The target is a Thoeris anti-defense 2-like domain-containing protein from the Parcubacteria group, and the sequence shown may be one domain of it. Its site combines strands and loops, mixing lysines with hydrophobic side chains.

Target sequence: MKKNLSQSPVPPKKESNKIVTNLSFPNAIQAIINGKKVRRVEWSSLKEYGLLKDNFLMIHRNGKFHTWIVSEGDLLAIDWVIVN

Starting antibody Fv: VH: QVQLPESGPRLVKPSETLSLTCSVSGESVTSTNAVWTWIRQHPGKGLEWIGNILLPRVTQYSPSLKTRLTISIDTSKNQFYLRLNSATAADTAVYYCARQEIDDRSDPISFLGLDVWGQGTTVTVSS VL: DIVMTQSPLSLPVTPGEPASISCRSSQSLVDVDDVSELDWYLQKPGQSPQLLIYLASNRFSGVPDRFSGSGSGTYFTLKISRVEAEDVGVYYCMQSYGDLLTFGQGTKVEIK

Co-folded model of the target and the binder:
């Protein structure tokens, strides 16, 4: 059963989520290991993100999960963001 | 409760920039589980998605408007903005801001409905 | 670019009767979790649109249970079991499966 989020008129949940941005790749990988999803700011799709899924490094793209092949650009990037 | 009033000039001259503000209350514009969205409706016509922004630097734009369109966030004022350059009469419409919820704990992330809308503001581009 | 096509575009109804609106997408809206990212909205005369149904079949909070959504993939239906006078307005489907969100053309429901 799909989730029911943000059901007014109940007060919103605590807004404690802050943007974690400007991460290096090592910090992004640490976040992934901690169960977070990450992406780069330069990726144009909101539906693209990397994560650890079933103990594999994966990327969601075009409605599917794929093995994430990390590029040189990814390794050197400093625009990583935690999605959650 | 979250509210999203739109504001900005109601009359824009052709070739000038159409600029609108959505003031967010009841939630931080930096929320990681909300996508801040602009939608317009031409006179007598249906709804048209313009673009959205999640986090200050991640944006998506309608291809027909992409070359003229900028959506941005000002976290200190808790507002997000629409800027549409080189306005023409075809940009005359009611403009809405809206919030789309994200369930970011699901795999895949679920993009839920546009559950909060502003009241809408009419912008006329007059030659 | 995902095209959403609604039918009918105009739907005159008698209060108390059922109503059904369909929405067809040019592509499947199903992600790997078998969930279709398809919403239904109602815009009453002179008002902003309001969310009725999200993810094809989930009724938004406060929406009467006479509204129901069904379907998956490329074909979706909104049903109103017994139309009331307050249900008049224009109904829109919208997909959020793609990066670009698109609305159907709208279905105008009015009392005949």
């Amino acid at each position: 059963m799909k989730k029911n989020l943000s059901q007014s008129p109940v007060p919103p949940k605590k807004e404690s989520n802050k943007i974690v941005t400007n991460l290096s790749f090592p910090n992004a990988i640490q976040a992934i290991i901690n169960g977070k999803k990450v992406r780069r700011v330069e990726w144009s799709s909101l539906k693209e993100y990397g994560l650890l899924k079933d103990n594999f490094l994966m990327i969601h793209r075009n409605g599917k999960f794929h093995t994430w092949i990390v590029s040189e650009g990814d390794l050197l990037a400093i625009d990583w963001v935690i999605v959650n | 409760q979250v509210q999203l009033p739109e504001s900005g000039p109601r009359l824009v001259k052709p070739s000038e920039t159409l600029s609108l503000t959505c003031s967010v209350s009841g939630e931080s514009v930096t929320s990681t589980n909300a996508v801040w969205t602009w939608i317009r409706q031409h006179p007598g016509k249906g709804l048209e998605w313009i673009g959205n922004i999640l986090l200050p630097r991640v944006t998506q734009y309608s291809p027909s408007l992409k070359t003229r369109l900028t959506i941005s966030i000002d976290t200190s004022k808790n507002q997000f903005y629409l800027r549409l350059n080189s306005a023409t009469a075809a940009d005359t419409a009611v403009y809405y801001c809206a919030r789309q919820e994200i369930d970011d704990r699901s795999d895949p992330i679920s993009f839920l409905g546009l559950d909060v809308w502003g009241q809408g503001t009419t912008v006329t581009v007059s030659s | 670019d995902i095209v959403m096509t609604q039918s009918p575009l105009s739907l005159p109804v008698t209060p108390g009767e059922p109503a059904s609106i369909s929405c067809r997408s040019s592509q499947s809206l199903v992600d790997v979790d078998d969930v279709s990212e398809l919403d239904w909205y109602l815009q009453k005369p002179g008002q902003s649109p309001q969310l009725l149904i999200y993810l094809a079949s989930n009724r938004f909070s406060g929406v009467p249970d006479r509204f129901s959504g069904s379907g998956s993939g490329t074909y979706f239906t909104l049903k109103i079991s017994r139309v009331e006078a307050e249900d008049v307005g224009v109904y829109y489907c919208m997909q959020s499966y793609g990066d670009l969100l698109t609305f159907g053309q709208g279905t105008k429901v009015e009392i005949k």

All structures here are models, so every effect on binding is a prediction, not a measurement. Numbering is sequential along each chain.

At the start, heavy-chain CDR-H2 lies against target Ile19 and Leu46, while CDR-H3 reaches target Lys37, Tyr49 and Asn84. The light chain meets target Lys47, His60 and Gly63. This design is the initial running best, and each new design is built on and compared with the running best.

The first design, heavy-chain Ser28 to Pro and Ile102 to Val, is predicted to be harmless. Neither position, in CDR-H1 and CDR-H3 respectively, touches the target consistently before or after. The starting design is retained.

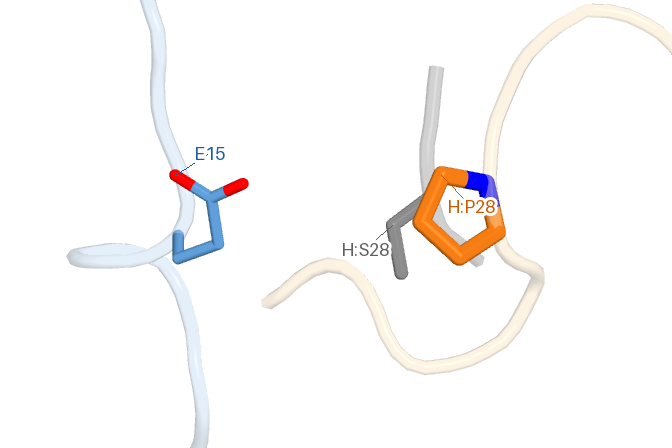
Heavy-chain Ser28 to Pro near target Glu15, with the old side chain gray, the new one orange and target residues blue. Throughout, dashed lines are the polar contacts of just the one model drawn; the text counts only contacts that most of the models share.

With heavy-chain Ser31 to Asn, Arg57 to Pro, Val58 to Leu and Phe111 to Pro, predicted affinity increases greatly. In CDR-H2, Arg57 only grazes target Val41, whereas Pro57 rests on target Thr21 and hydrogen-bonds through its backbone to target Arg39, as heavy-chain Pro56 now does too. Leu58 extends the valine's contact with target Leu46 to Arg39, Ser44 and Ser45. Asn31 only brushes the target, and Pro111 largely gives up the phenylalanine's packing on target Leu46 and Lys47.

A stiffer, better-fitting CDR-H2 is a plausible cause, but the pose shifts and no mutation can be credited alone. All four are carried forward.

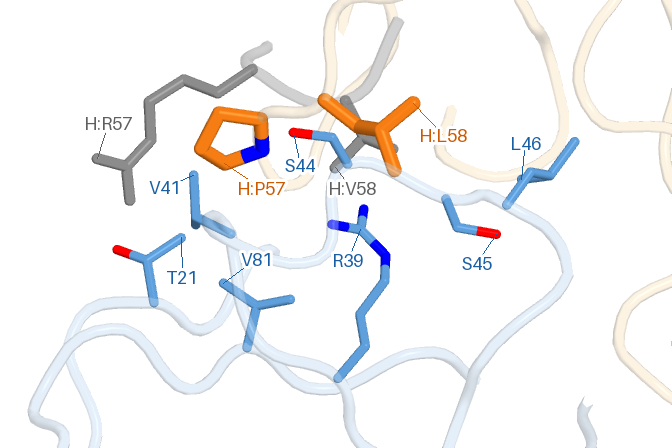
Heavy-chain Val58 to Leu and Arg57 to Pro, with target Thr21, Arg39, Val41 and Ser44 to Leu46.

Heavy-chain Asp107 to Ser, in CDR-H3, is computed to be unfavorable. Both side chains make only glancing contacts, including target Leu51 and Phe65, which explain little. Removing a negative charge near target lysines may matter, and heavy-chain Pro57 also loses its bond to target Arg39. Asp107 stays.

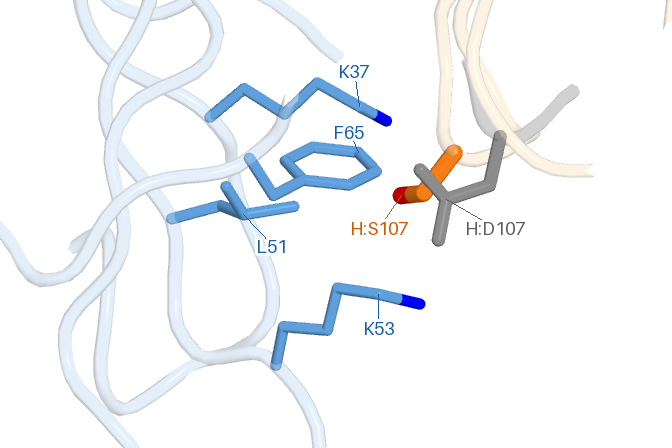
Heavy-chain Asp107 to Ser, with target Lys37, Leu51, Lys53 and Phe65.

Heavy-chain Leu54 to Met comes out ahead in the prediction. The CDR-H2 leucine scarcely reaches target Arg39 and Leu46, while methionine packs against Leu46. Its longer, flexible side chain probably fits this hydrophobic spot more closely. Met54 joins the running best.

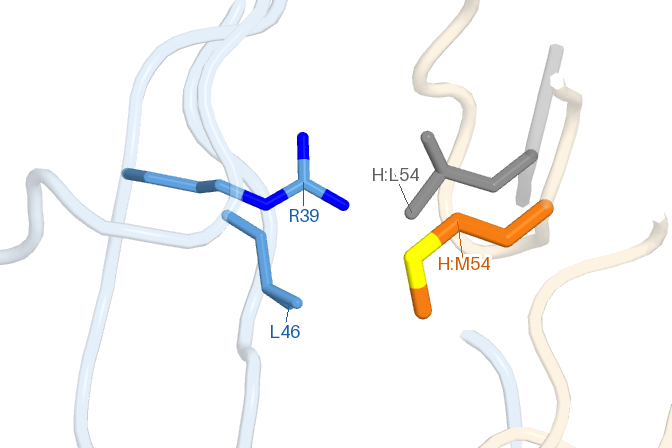
Heavy-chain Leu54 to Met, with target Arg39 and Leu46.

Heavy-chain Pro57 to Val is predicted to be very harmful. Valine keeps the contact with target Val41 but loses the packing on Thr21 and the backbone bond to Arg39. Heavy-chain Pro56 and Leu58 lose their hold on target Arg39 as well. The proline ring likely shapes the loop so that all three engage, and it is kept.

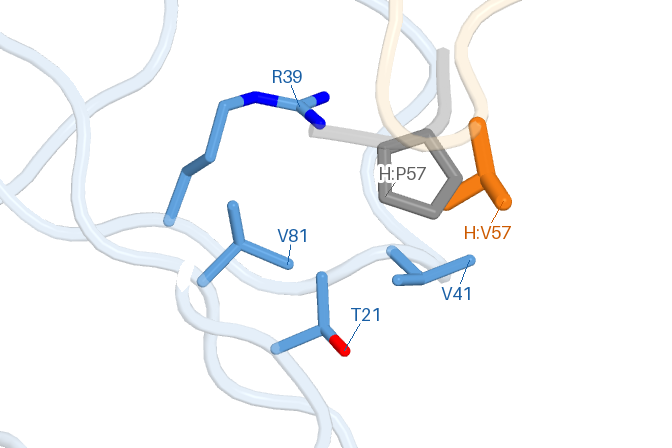
Heavy-chain Pro57 to Val, with target Thr21, Arg39, Val41 and Val81.

Together, heavy-chain Asp104 to Leu and Arg105 to Asp are computed to be favorable. Position 104 in CDR-H3 keeps its backbone bond to target Lys37, while its packing moves from target Asn84 to hydrophobic Val83. Arg105 makes only marginal contact, but Asp105 forms a salt bridge with target Lys14 and a hydrogen bond to Asn84. The pose shifts, and heavy-chain Thr32 gains hydrogen bonds to target Ser16 and Asn17.

Both new side chains appear to match their surroundings better, though their shares cannot be separated. The pair is carried forward.

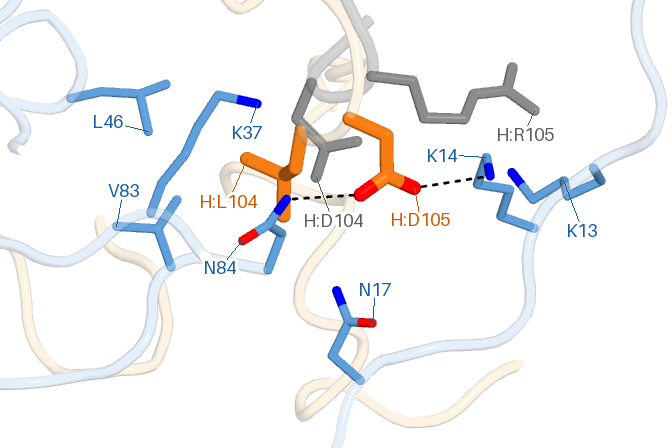
Heavy-chain Asp104 to Leu and Arg105 to Asp, with target Lys14, Lys37, Val83 and Asn84.

Predicted affinity decreases sharply with heavy-chain Val35 to Tyr, Arg99 to Gly, Leu104 to Tyr and Asp107 to Gly. Tyr35 gains packing on target Leu46, and Tyr104 lies on target Val83 and Asn84 but lacks the backbone bond to Lys37. Gly107 loses the salt bridge that Asp107 makes with target Lys37 in the running best. Position 99 has no stable contact either way. The pose changes, and two glycines may loosen CDR-H3, but the cause is not isolated. All four are discarded.

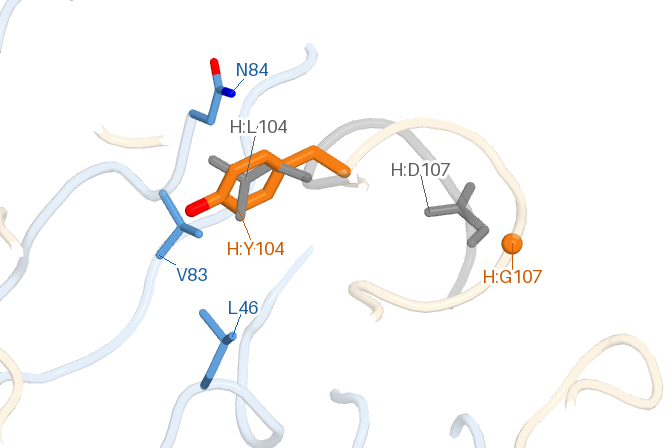
Heavy-chain Leu104 to Tyr and Asp107 to Gly, with the old binder laid onto the new pose beside target Leu46, Val83 and Asn84.

Heavy-chain Asp105 to Thr comes out behind in the prediction. Threonine merely skims target Lys37, giving up the salt bridge to Lys14 and the hydrogen bond to Asn84. Heavy-chain Thr32 also loses backbone-mediated bonds to target Ser16 and Asn17. The negative charge seems to help secure this target loop, and Asp105 remains.

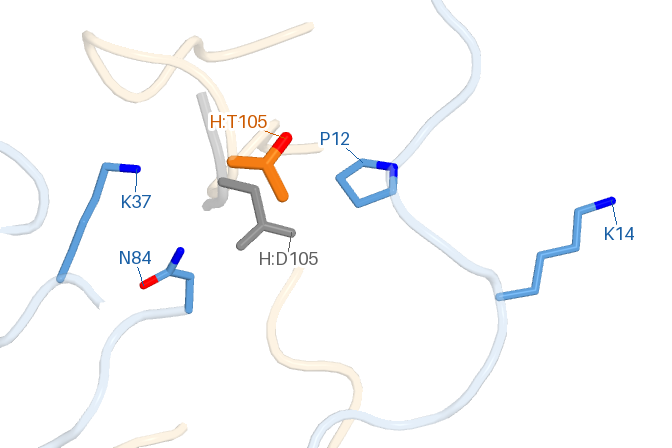
Heavy-chain Asp105 to Thr, with target Pro12, Lys14, Lys37 and Asn84.

The pairing of heavy-chain Leu58 to Phe with light-chain Asp31 to Asn is predicted to be harmful. Phenylalanine covers the same target residues as leucine. In CDR-L1, Asn31 loses the aspartate's hydrogen bond to target His60 and its contact with Gly63, and light-chain Tyr97 lets go of target Asn62 and Gly63. These losses point toward the light-chain mutation, although crowding by Phe58 cannot be excluded. Neither is adopted.

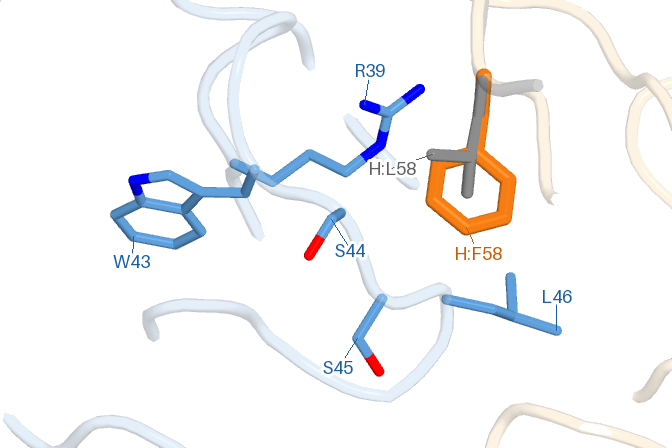
Heavy-chain Leu58 to Phe, with target Arg39 and Trp43 to Leu46.

Heavy-chain Ile102 to Val with light-chain Asp34 to Gly leaves predicted affinity about the same. The smaller valine still packs on target Leu46, and position 34 in CDR-L1 stays clear of the target. The running best is unchanged.

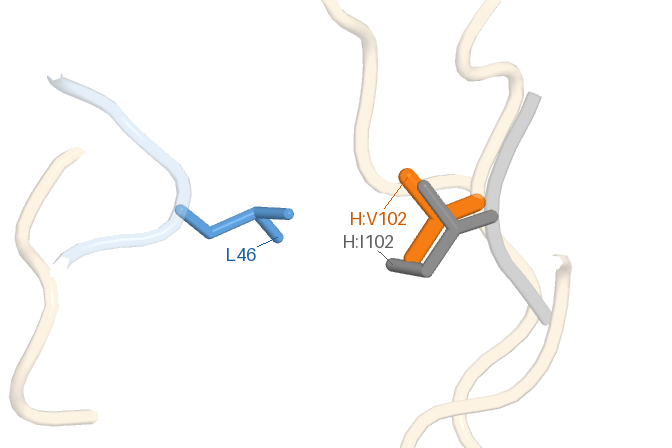
Heavy-chain Ile102 to Val, with target Leu46.

Heavy-chain Glu101 to Tyr and Ile109 to Glu, both in CDR-H3, are computed to be strongly unfavorable. Tyr101 adds only faint contact with target Pro11 to Lys13, where glutamate has none that persists. Glu109 keeps the packing and backbone bond with target Tyr49, and trades packing on Lys37 for a salt bridge. Heavy-chain Thr32 meanwhile loses much of its contact. The cost of burying a charge may outweigh the new bridge, though Tyr101 could also be responsible. Both are dropped.

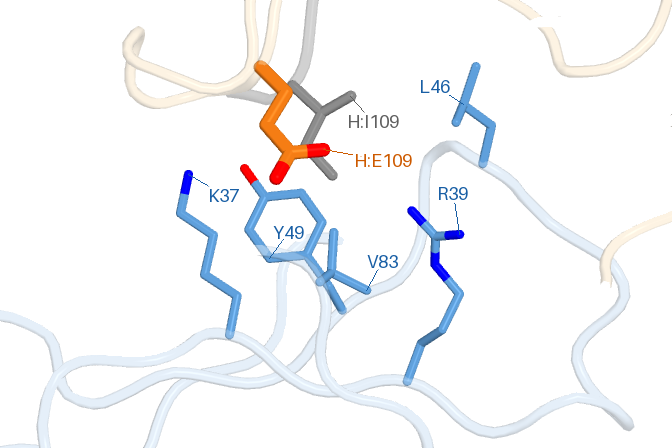
Heavy-chain Ile109 to Glu, with target Lys37, Arg39, Leu46, Tyr49 and Val83.

Light-chain Ser36 to Asn is predicted to be harmless. Neither small polar residue engages the target from this CDR-L1 position, and serine is retained.

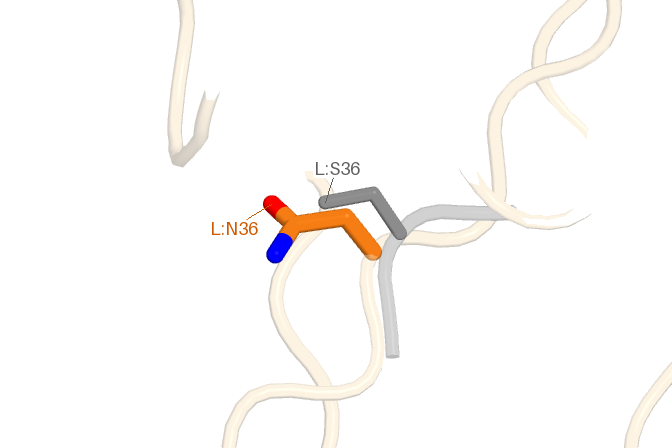
Light-chain Ser36 to Asn, with no target residue near enough to draw.

A design with heavy-chain Thr32 to Ser and Leu58 to Phe, plus light-chain Ser96 to Asn and Tyr97 to Lys, comes out far behind in the prediction. Ser32 in CDR-H1 loses the threonine's bonds to target Ser16 and Asn17 and its packing on Ile19. Both CDR-L3 positions keep their backbone bonds to target Lys47, but Lys97 lacks the tyrosine's contacts with target Asn62 and Gly63.

Phe58 retains the leucine's partners, yet the pose shifts and heavy-chain Pro56 and Pro57 lose their bonds to target Arg39. Several losses probably add up, and nothing is carried forward.

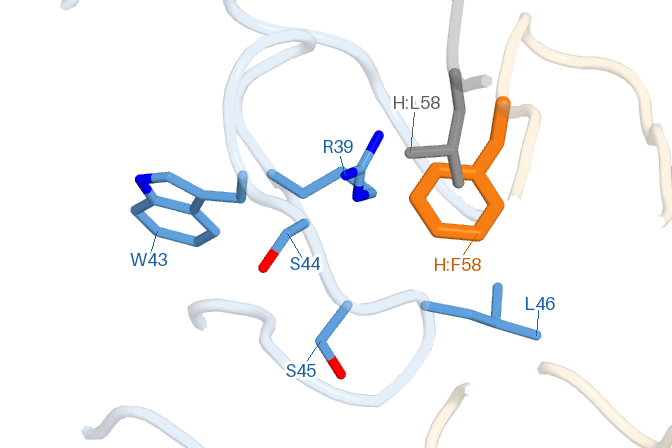
Heavy-chain Leu58 to Phe, with target Arg39 and Trp43 to Leu46.

For heavy-chain Thr32 to Tyr with light-chain Ser96 to Val, Tyr97 to His and Asp99 to Glu, predicted affinity decreases steeply. Tyr32 rests on target Asn84 in place of the threonine's network of bonds. The backbone bonds to target Lys47 again survive, but His97 misses target Asn62 and Gly63. Glu99 keeps target Ser45 while losing the aspartate's bond to the Leu46 backbone and its packing on Lys47. Side-chain size and reach seem important here, though no single mutation can be blamed. The running best stands.

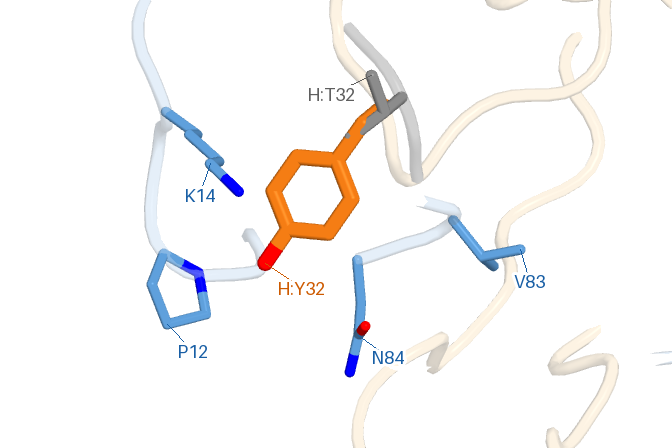
Heavy-chain Thr32 to Tyr, with the old binder laid onto the new pose beside target Pro12, Lys14, Val83 and Asn84.

Heavy-chain Ser110 to Val is computed to be neutral. This CDR-H3 position has no lasting target contact with either residue, so the added hydrophobic surface apparently finds no partner. Ser110 stays.

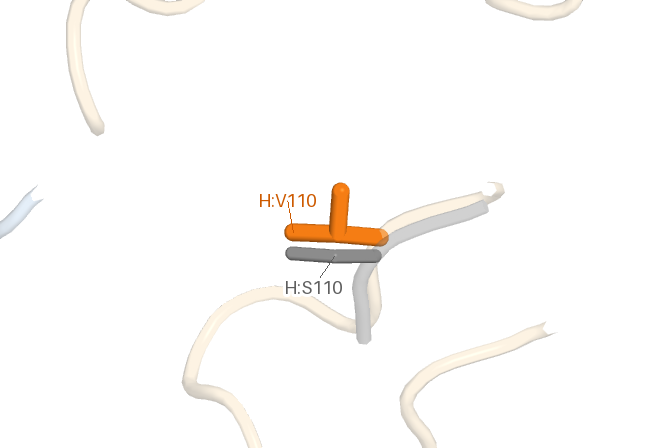
Heavy-chain Ser110 to Val, with no target residue near enough to draw.

With heavy-chain Ile102 to Thr, predicted affinity is essentially unchanged. Threonine loses the packing on target Leu46, suggesting that this contact contributes little. Isoleucine is retained.

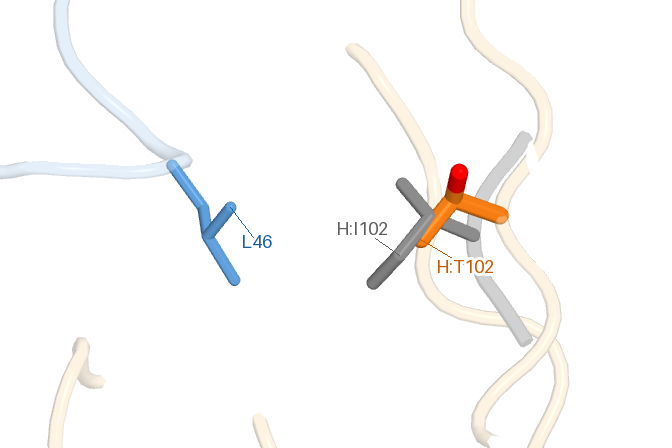
Heavy-chain Ile102 to Thr, with target Leu46.

The best design overall carries heavy-chain Ser31 to Asn, Leu54 to Met, Arg57 to Pro, Val58 to Leu, Asp104 to Leu, Arg105 to Asp and Phe111 to Pro, with the light chain unaltered. It comes out far ahead of the start in the prediction, and its interface is modeled with confidence.

Final antibody Fv: VH: QVQLPESGPRLVKPSETLSLTCSVSGESVTNTNAVWTWIRQHPGKGLEWIGNIMLPPLTQYSPSLKTRLTISIDTSKNQFYLRLNSATAADTAVYYCARQEIDLDSDPISPLGLDVWGQGTTVTVSS VL: DIVMTQSPLSLPVTPGEPASISCRSSQSLVDVDDVSELDWYLQKPGQSPQLLIYLASNRFSGVPDRFSGSGSGTYFTLKISRVEAEDVGVYYCMQSYGDLLTFGQGTKVEIK

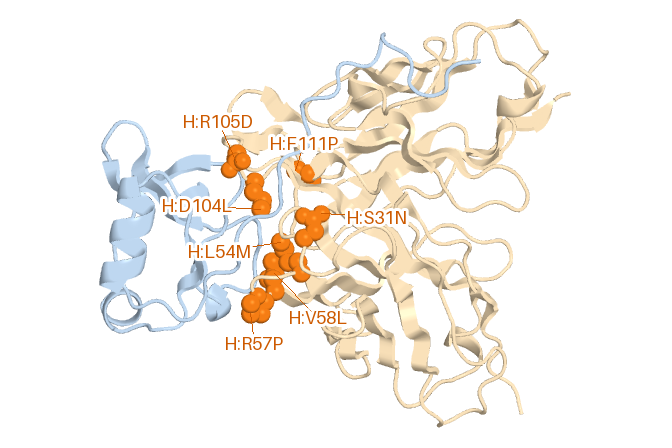
The final complex, with the target pale blue, the binder pale orange and side chains that differ from the start as orange spheres.

Against this target, the predictions favor a CDR-H2 with heavy-chain Pro57 presenting its backbone to target Arg39, and flexible hydrophobic side chains, heavy-chain Met54 and Leu58, on target Leu46. In CDR-H3 they favor aspartates at 105 and 107, facing target Lys14 and Lys37. Single mutations support heavy-chain positions 54, 57, 105 and 107 most directly.

Combined mutations also suggest keeping hydrophobic heavy-chain Leu104 on target Val83 and Ile109 on target Tyr49, with heavy-chain Thr32 bonding to target Ser16 and Asn17. In the light chain, they suggest Asp31 for target His60, Tyr97 for target Asn62 and Gly63, and Asp99 for target Ser45 to Lys47.

The predictions disfavor replacing heavy-chain Pro57, neutralizing the contacting aspartates and, less certainly, putting a charge at heavy-chain 109 or aromatic bulk at 32, 58 or 104. The mutations tried at heavy-chain 28, 102 and 110 and light-chain 34 and 36 offer no predicted gain.